# Side-chain replacements in a minibinder for dTDP-4-dehydrorhamnose reductase

The target is dTDP-4-dehydrorhamnose reductase from Lactobacillales, or possibly one domain of it. Its site comprises a strand that pairs with the binder's first strand, and a nearby helix and loop that meet the binder's helix.

Target sequence: MGEELVENLTSQHYIIRTAWVFGNYGKNFVFTMQNLAKTHKTLTVVNDQHGRPTWTRTLAEFMTYLTDNQKEYGYYHLSNDTAEDTTWYNFAVEILKDSDVEVIPVDSSKFPAKAKRPLNSTMSLTKAKATGFVIPTWQDTLKEFYKQEVRK

Starting binder, 84 residues: MASEDDIGRFIVEHLINDDTLARVSLVFDKNGSDLRFLRVEVQYPAGPDFSEDERERAEGAARMIYEPLVEFAAAKRAAREAAQ

Folding the sequences together gives this model.
Amino acid sequence: MGEELVENLTSQHYIIRTAWVFGNYGKNFVFTMQNLAKTHKTLTVVNDQHGRPTWTRTLAEFMTYLTDNQKEYGYYHLSNDTAEDTTWYNFAVEILKDSDVEVIPVDSSKFPAKAKRPLNSTMSLTKAKATGFVIPTWQDTLKEFYKQEVRK
Amino acid sequence: MASEDDIGRFIVEHLINDDTLARVSLVFDKNGSDLRFLRVEVQYPAGPDFSEDERERAEGAARMIYEPLVEFAAAKRAAREAAQ
């Protein structure tokens, strides 16, 4: 195992930096909003923290694309795309657009935290797009995510 | 196995609160045209600020990344076989 030149193994990897991950498994913002909507008529969501959601299927498609097309090893950033600026509030509105719940925008100052939260977590998709991989918008991926619940 | 040249890694860094919540390494074998995952390695930040809840969130993030990738790779394999 370890004698096969660890340096060769460590040079053969993709590092994909991502944030705001959502999908079918584990805890994520989509399930959190959906669950809270079952018992609340209003929800407050911060509107001064910017970024883009990342659907796990887009992440998986990117990973297999990199290997299938023998793209260079190294660091990549990945999230789903958008033409519009996006906050957690915008994401919550889209998640709950078909529900009765009122989503109310607030500043992060109403939720004191020990560590400061980044106001902008938007990642540059330039390198990922340069591979030729087509990155769907997060709005389209959320729509597709909801369609896949039918197979349960 | 061709042990020295067929092993690769996907390392997914999932960020929360400007810090890395979890680093998920998906170790795979590129044997032939198939991508097979051998194991998942998860690293957490250590320190007094991390709770049982933070650990559960990190494990959930690892599963969110790993399980759909396995399903997607299997679906791609099936489609490739059907198209030959």

All structures and outcomes here are computed, not measured.

## I to M at position 7, N to M at position 17

Q: How do two methionines fare in the binder's first strand?

A: The variant underperforms the start in silico. Binder I7 only grazes target Q12, as binder N17 does target K116 and P118. The variant cannot be placed reliably, so contacts offer no explanation.

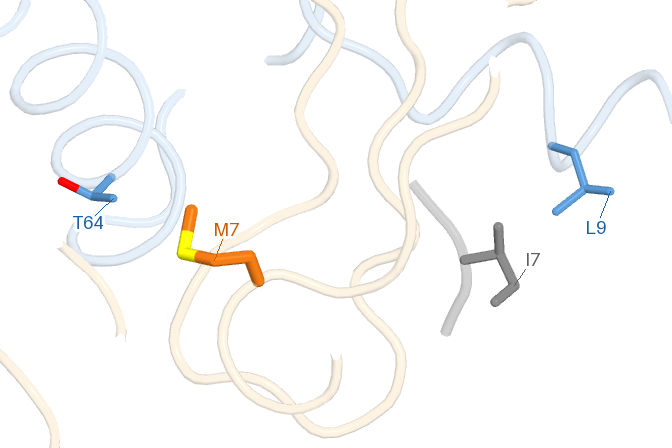
I to M at position 7, overlaid on the earlier pose, with the old side chain gray, the new orange, and target L9 and T64 blue. In every panel, a dashed line is a polar contact in that particular model; the text counts only contacts that most of the models share.

## F to W at position 10, M to Y at position 64

Q: What comes of larger rings in the binder's strand and helix?

A: This pair underperforms the start in silico. Originally, binder F10 rests against target Y14, I16, M63 and T67, and binder M64 against target V21 and N28. No dependable pose emerges to show which replacement matters.

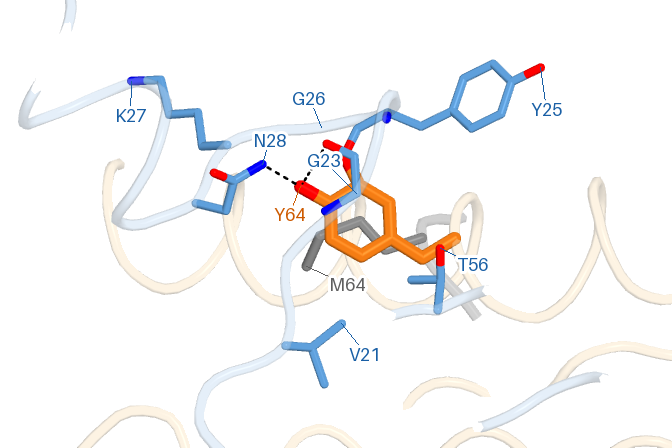
M to Y at position 64, with target V21, Y25, N28 and T56.

## D to Q at position 18, E to S at position 67

Q: What if the binder's loop and helix each give up a negative charge?

A: The prediction is about unchanged. Old and new side chains alike touch target P118 from position 18 and target Y25 from position 67, suggesting neither contact needs the charge.

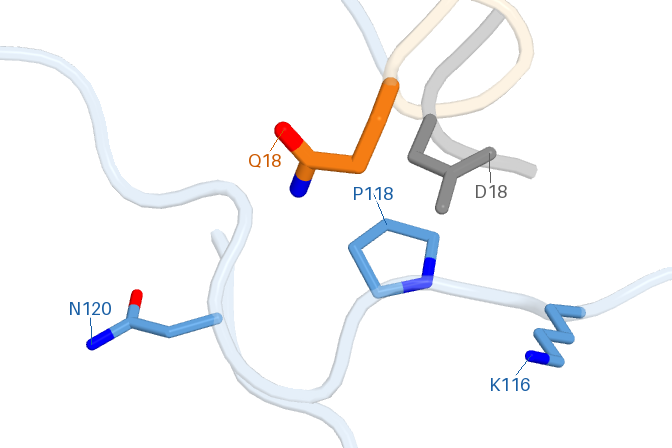
D to Q at position 18, with target K116, P118 and N120.

## R to K at position 63

Q: How does lysine compare with arginine in the binder's helix?

A: It roughly ties the start in silico. Neither side chain touches the target consistently, which probably explains the indifference.

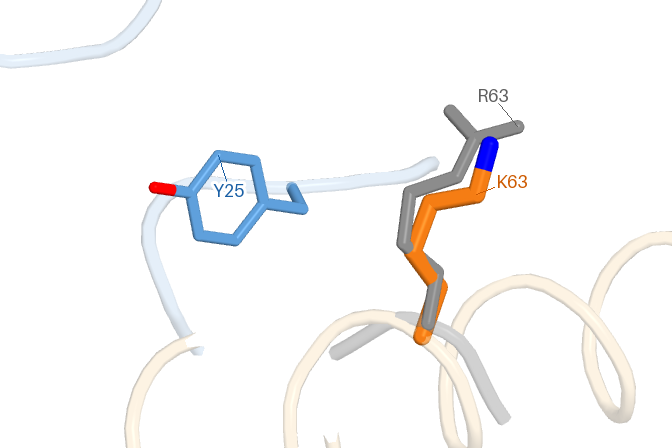
R to K at position 63, with target Y25.

## F to W at position 10

Q: What does this strand replacement do alone?

A: The variant stays level with the start. Binder W10 keeps target Y14, M63 and T67, trading I16 for T64. This tolerance suggests that the earlier pair's setback involves the tyrosine at position 64.

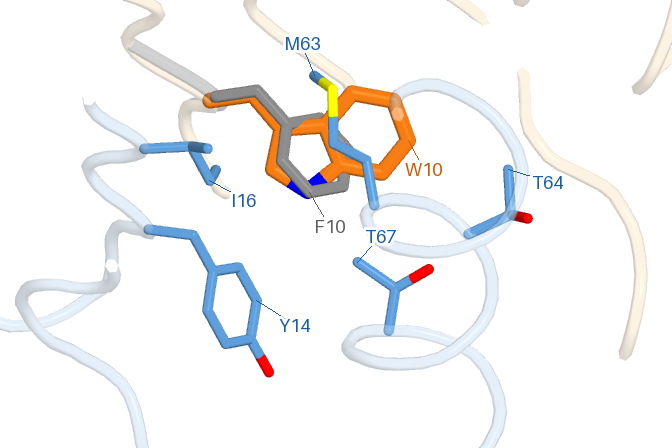
F to W at position 10, with target Y14, I16, M63, T64 and T67.

## H to V at position 14

Q: How does a smaller, nonpolar residue fare in the first strand?

A: It outperforms the start in silico and is carried forward. Binder H14 touches target A19 and V21; valine keeps only V21. Elsewhere, binder E13 gains a hydrogen bond to target Y75, and binder K76 reaches target T64. Valine favors strands and may steady the pairing.

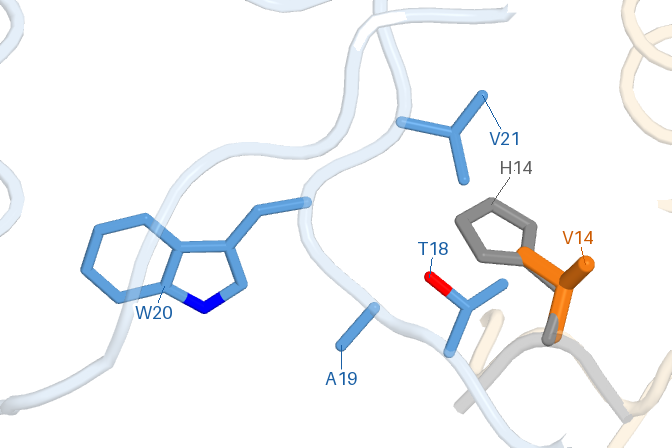
H to V at position 14, with target A19 and V21.

## D to Y at position 18, E to A at position 67

Q: What follows from a loop tyrosine and a helix alanine?

A: The variant about matches the best design so far. Binder Y18 extends the aspartate's contact with target K116 to R117 and P118, while binder A67 still touches target Y25. Losses elsewhere, including binder F10 against target I16, may offset the gains.

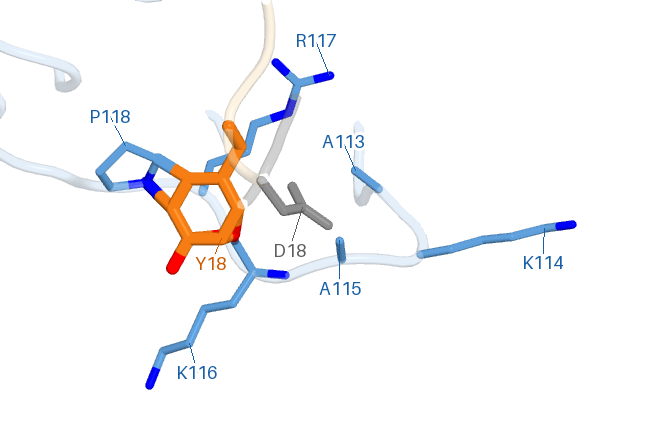
D to Y at position 18, with target K116, R117 and P118.

## M to S at position 64

Q: What happens when this helix residue becomes small and polar?

A: By a wide margin, the variant outperforms the best design so far in silico, and serine is kept alongside binder V14. Methionine lies against target V21 and N28. In a shifted pose, serine nestles against target G23 and T56, hydrogen-bonds to the backbone of N24 and Y25, and bonds to T56 through its own backbone.

Binder D53 also gains a salt bridge to target K27, binder R57 meets that lysine, and binder I65 meets target T56. The short side chain probably lets the helix settle against the target's loop.

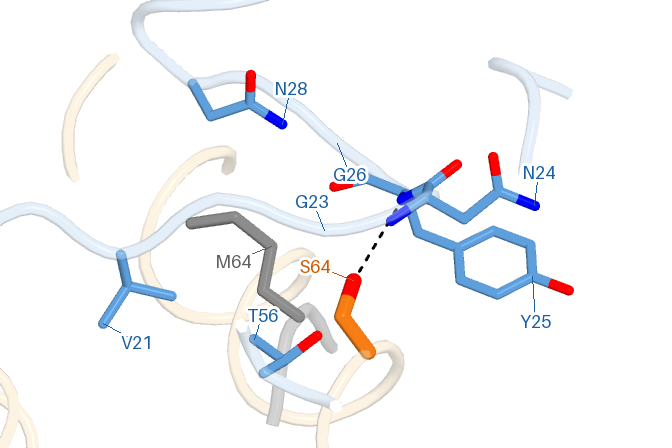
M to S at position 64, with target G23, N24, Y25 and T56.

## E to M at position 67

Q: Does a nonpolar side chain at this helix position make a difference?

A: Hardly any, in silico. Methionine loses the glutamate's hydrogen bond to target Y25 but still leans on that residue, so the bond appears dispensable.

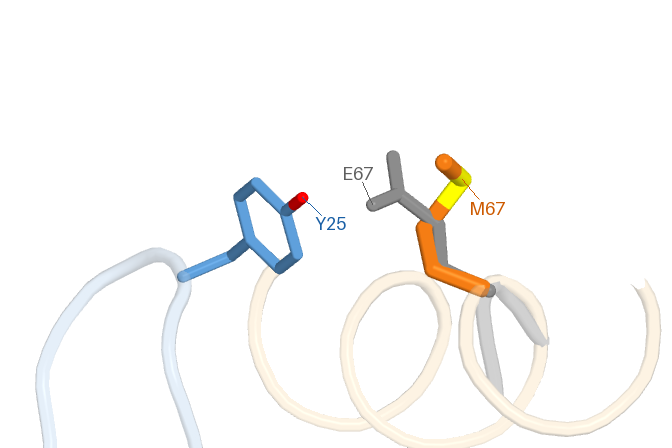
E to M at position 67, with target Y25.

## F to S at position 10, K to G at position 76

Q: What does shrinking a strand residue and a helix residue do?

A: The variant underperforms the best design so far in silico. Binder S10 keeps target M63 but loses Y14 and T67, and binder G76 loses the salt bridge to target D68. Either loss could matter, as could glycine's tendency to loosen helices.

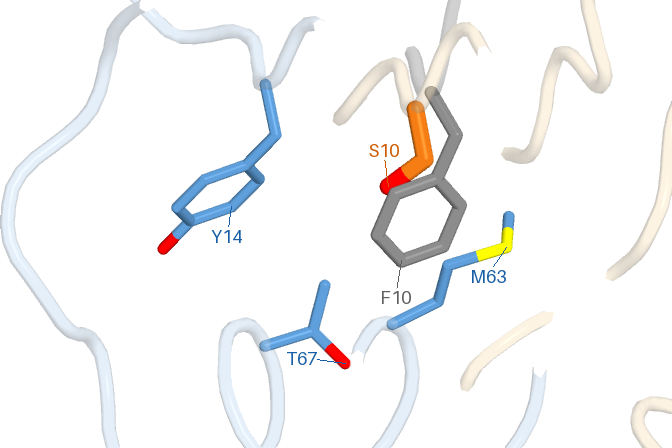
F to S at position 10, with target Y14, M63 and T67.

## D to W at position 53, R to D at position 57

Q: How do these replacements early in the binder's helix fare?

A: Together they severely underperform in silico. Binder D53 forms a salt bridge with target K27 and binder R57 lies against it, whereas neither new residue holds a steady contact. Binder E56 loses the lysine too, suggesting that this cluster matters as a whole.

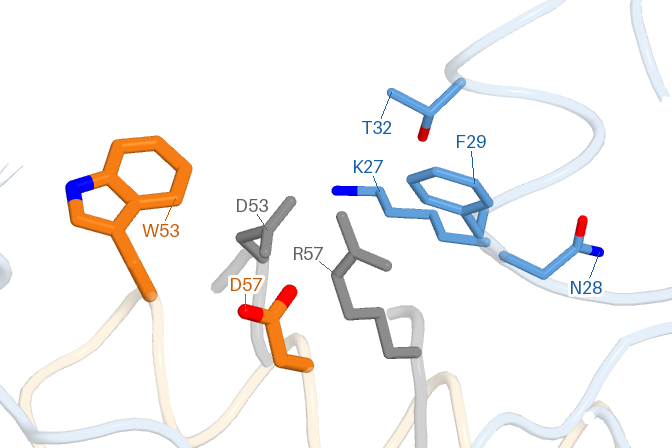
D to W at position 53 and R to D at position 57, with target K27 and N28.

## E to L at position 67, P to A at position 68

Q: What comes of replacing these helix neighbors?

A: In silico, the variant underperforms the best design so far. Binder L67 touches target Y25 without the former hydrogen bond, and position 68 moves from target R57 and A60 to T56. Binder S64 loses its bonds to target N24 and T56. Since position 67 tolerates other replacements, losing proline is the likelier cause, though it is not tested alone.

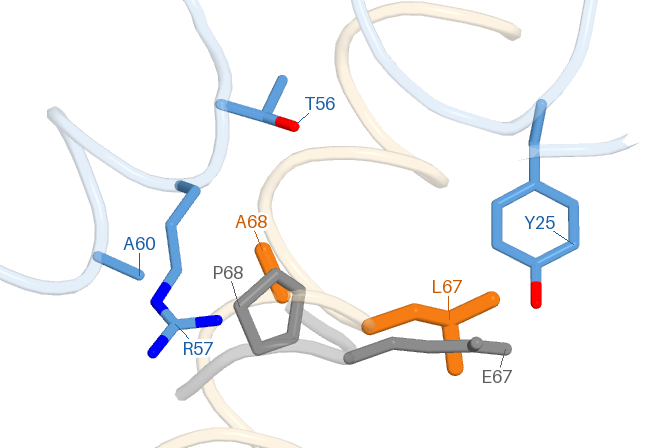
E to L at position 67 and P to A at position 68, with target Y25, T56, R57 and A60.

## K to R at position 76

Q: How does arginine compare with lysine late in the helix?

A: The two come out about even. Both form a salt bridge with target D68, so either positive side chain seems to serve.

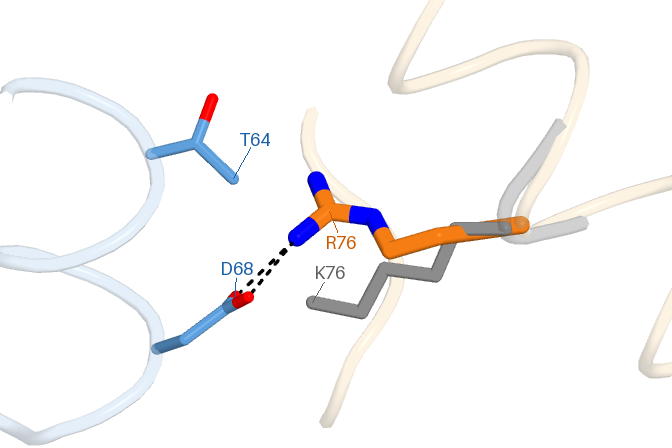
K to R at position 76, with target T64 and D68.

## A to E at position 61, F to Y at position 72

Q: What if the helix gains a charge and a hydroxyl?

A: The variant underperforms heavily in silico. Binder position 61 only brushes the target before and after, while binder Y72 keeps target R57, A60 and E61 and adds T64. Elsewhere, binder V14 loses target V21, and binder D53 loses its bridge to target K27. The larger glutamate may disturb the fit, but the two effects are not separated.

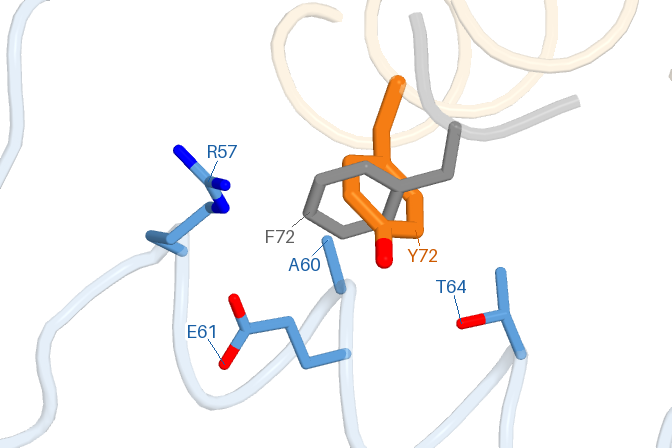
F to Y at position 72, with target R57, A60, E61 and T64.

## F to M at position 72

Q: How does a flexible chain compare with this helix ring?

A: It keeps pace with the best design so far. Methionine covers the same target residues, R57, A60 and E61, suggesting that nonpolar bulk suffices without a ring.

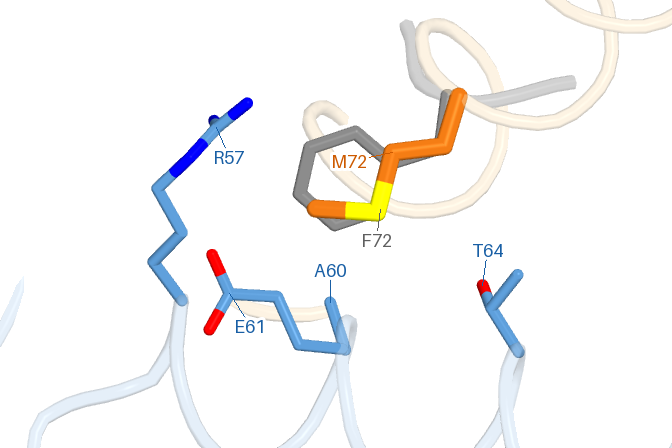
F to M at position 72, with target R57, A60 and E61.

## S to H at position 64

Q: What does a polar ring do at this helix position?

A: Histidine underperforms serine in silico by a large margin. It adds contact with target V21 and F22 and keeps the bond to Y25's backbone, but loses those to N24 and T56. Binder E56 and R57 also stop resting against target K27. Its bulk probably prevents the seating that serine allows.

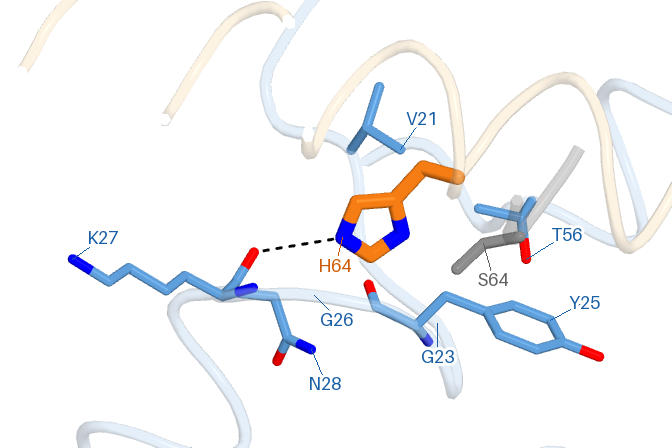
S to H at position 64, with target V21, G23, Y25 and T56.

## E to F at position 13

Q: What happens when a charged strand residue turns aromatic?

A: The computed outcome barely moves. Phenylalanine gives up the salt bridge to target R17 but retains contact with I15 and backbone bonds to I16 and T18. Strand pairing seems to count for more here than charge.

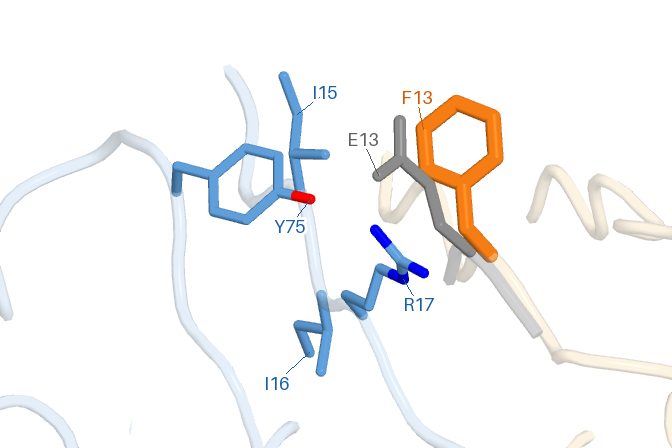
E to F at position 13, with target I15, I16 and R17.

## S to D at position 64, F to R at position 72

Q: How do two new charges in the helix fare?

A: They underperform the best design so far in silico. Binder D64 still bonds to the backbone of target N24 and Y25 but loses the bond to T56. Binder R72 leaves target R57, A60 and E61 for T64 and a salt bridge with D68, while binder E71 loses its bridge to target R57. Either replacement could be responsible.

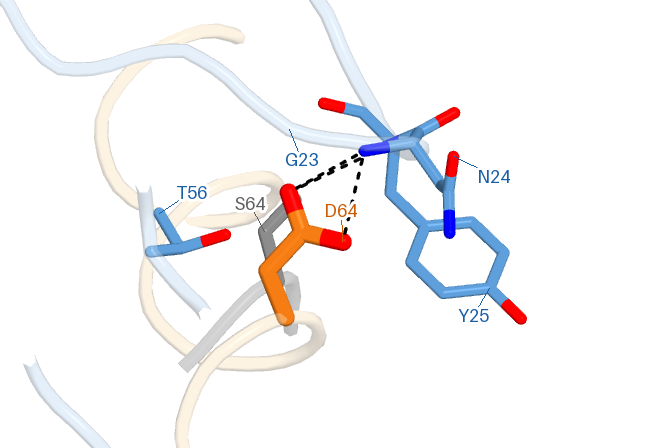
S to D at position 64, with target G23, N24, Y25 and T56.

## G to V at position 8, L to G at position 21

Q: What if the first strand gains a side chain and the second loses one?

A: The variant outperforms the best design so far in silico, and both replacements stay. Binder G8 only skims target Q12, whereas valine sits against target Y14 and T67. Position 21 loses target R17, which now has the like-charged binder R23 nearby. Binder F28 gains target M63, and binder K30 hydrogen-bonds to target T67. The added packing plausibly helps, though neither replacement can take sole credit.

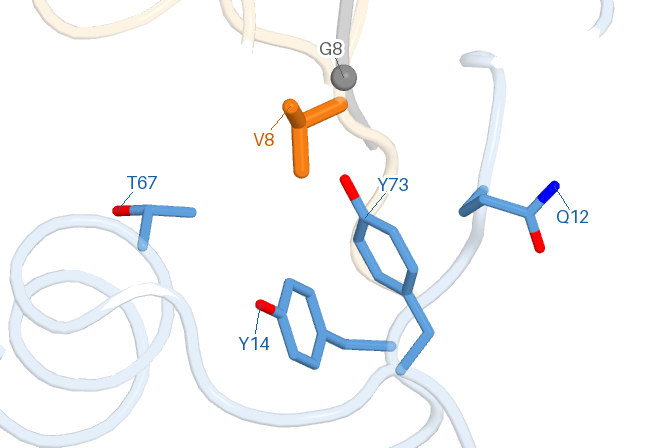
G to V at position 8, with target Q12, Y14 and T67.

## The final design

The overall best design carries G to V at position 8, H to V at position 14, L to G at position 21 and M to S at position 64. It far outperforms the start in silico, with a confidently predicted interface.

Final sequence: MASEDDIVRFIVEVLINDDTGARVSLVFDKNGSDLRFLRVEVQYPAGPDFSEDERERAEGAARSIYEPLVEFAAAKRAAREAAQ

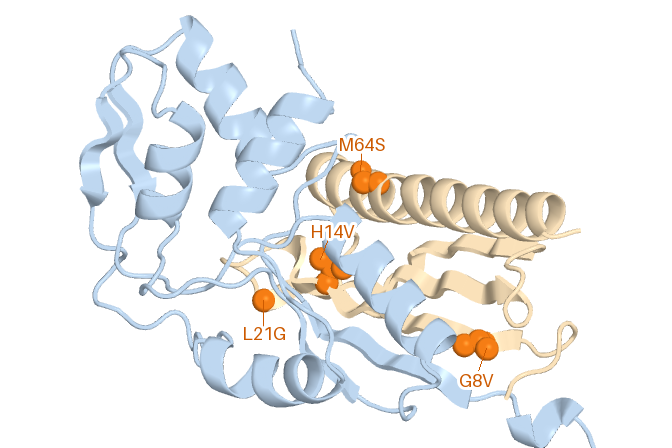
The final complex, with the target pale blue, the binder pale orange and side chains that differ from the start as orange spheres.

## What this target wants from a binder

The predictions favor a strand whose backbone, at binder positions 9, 11, 13 and 15, pairs with target Q12, Y14, I16 and T18. Along it they favor valine at 14 against target V21, an aromatic residue at 10 against target Y14, M63 and T67, and valine at 8, tested only with glycine at 21.

In the binder's helix, the clearest preference is for a small hydrogen-bonding residue, serine, at 64, beside the target's loop and T56. The models also favor keeping binder D53, E56 and R57 around target K27, alanine at 61, proline at 68, phenylalanine or methionine at 72, and a positive residue at 76 facing target D68. Binder positions 13, 18, 63 and 67 appear more permissive.

The predictions argue most directly against bulk at position 64. Paired replacements also caution against dismantling the cluster around target K27, stripping the side chains at 10 and 76, or adding charge at 61, 64 and 72.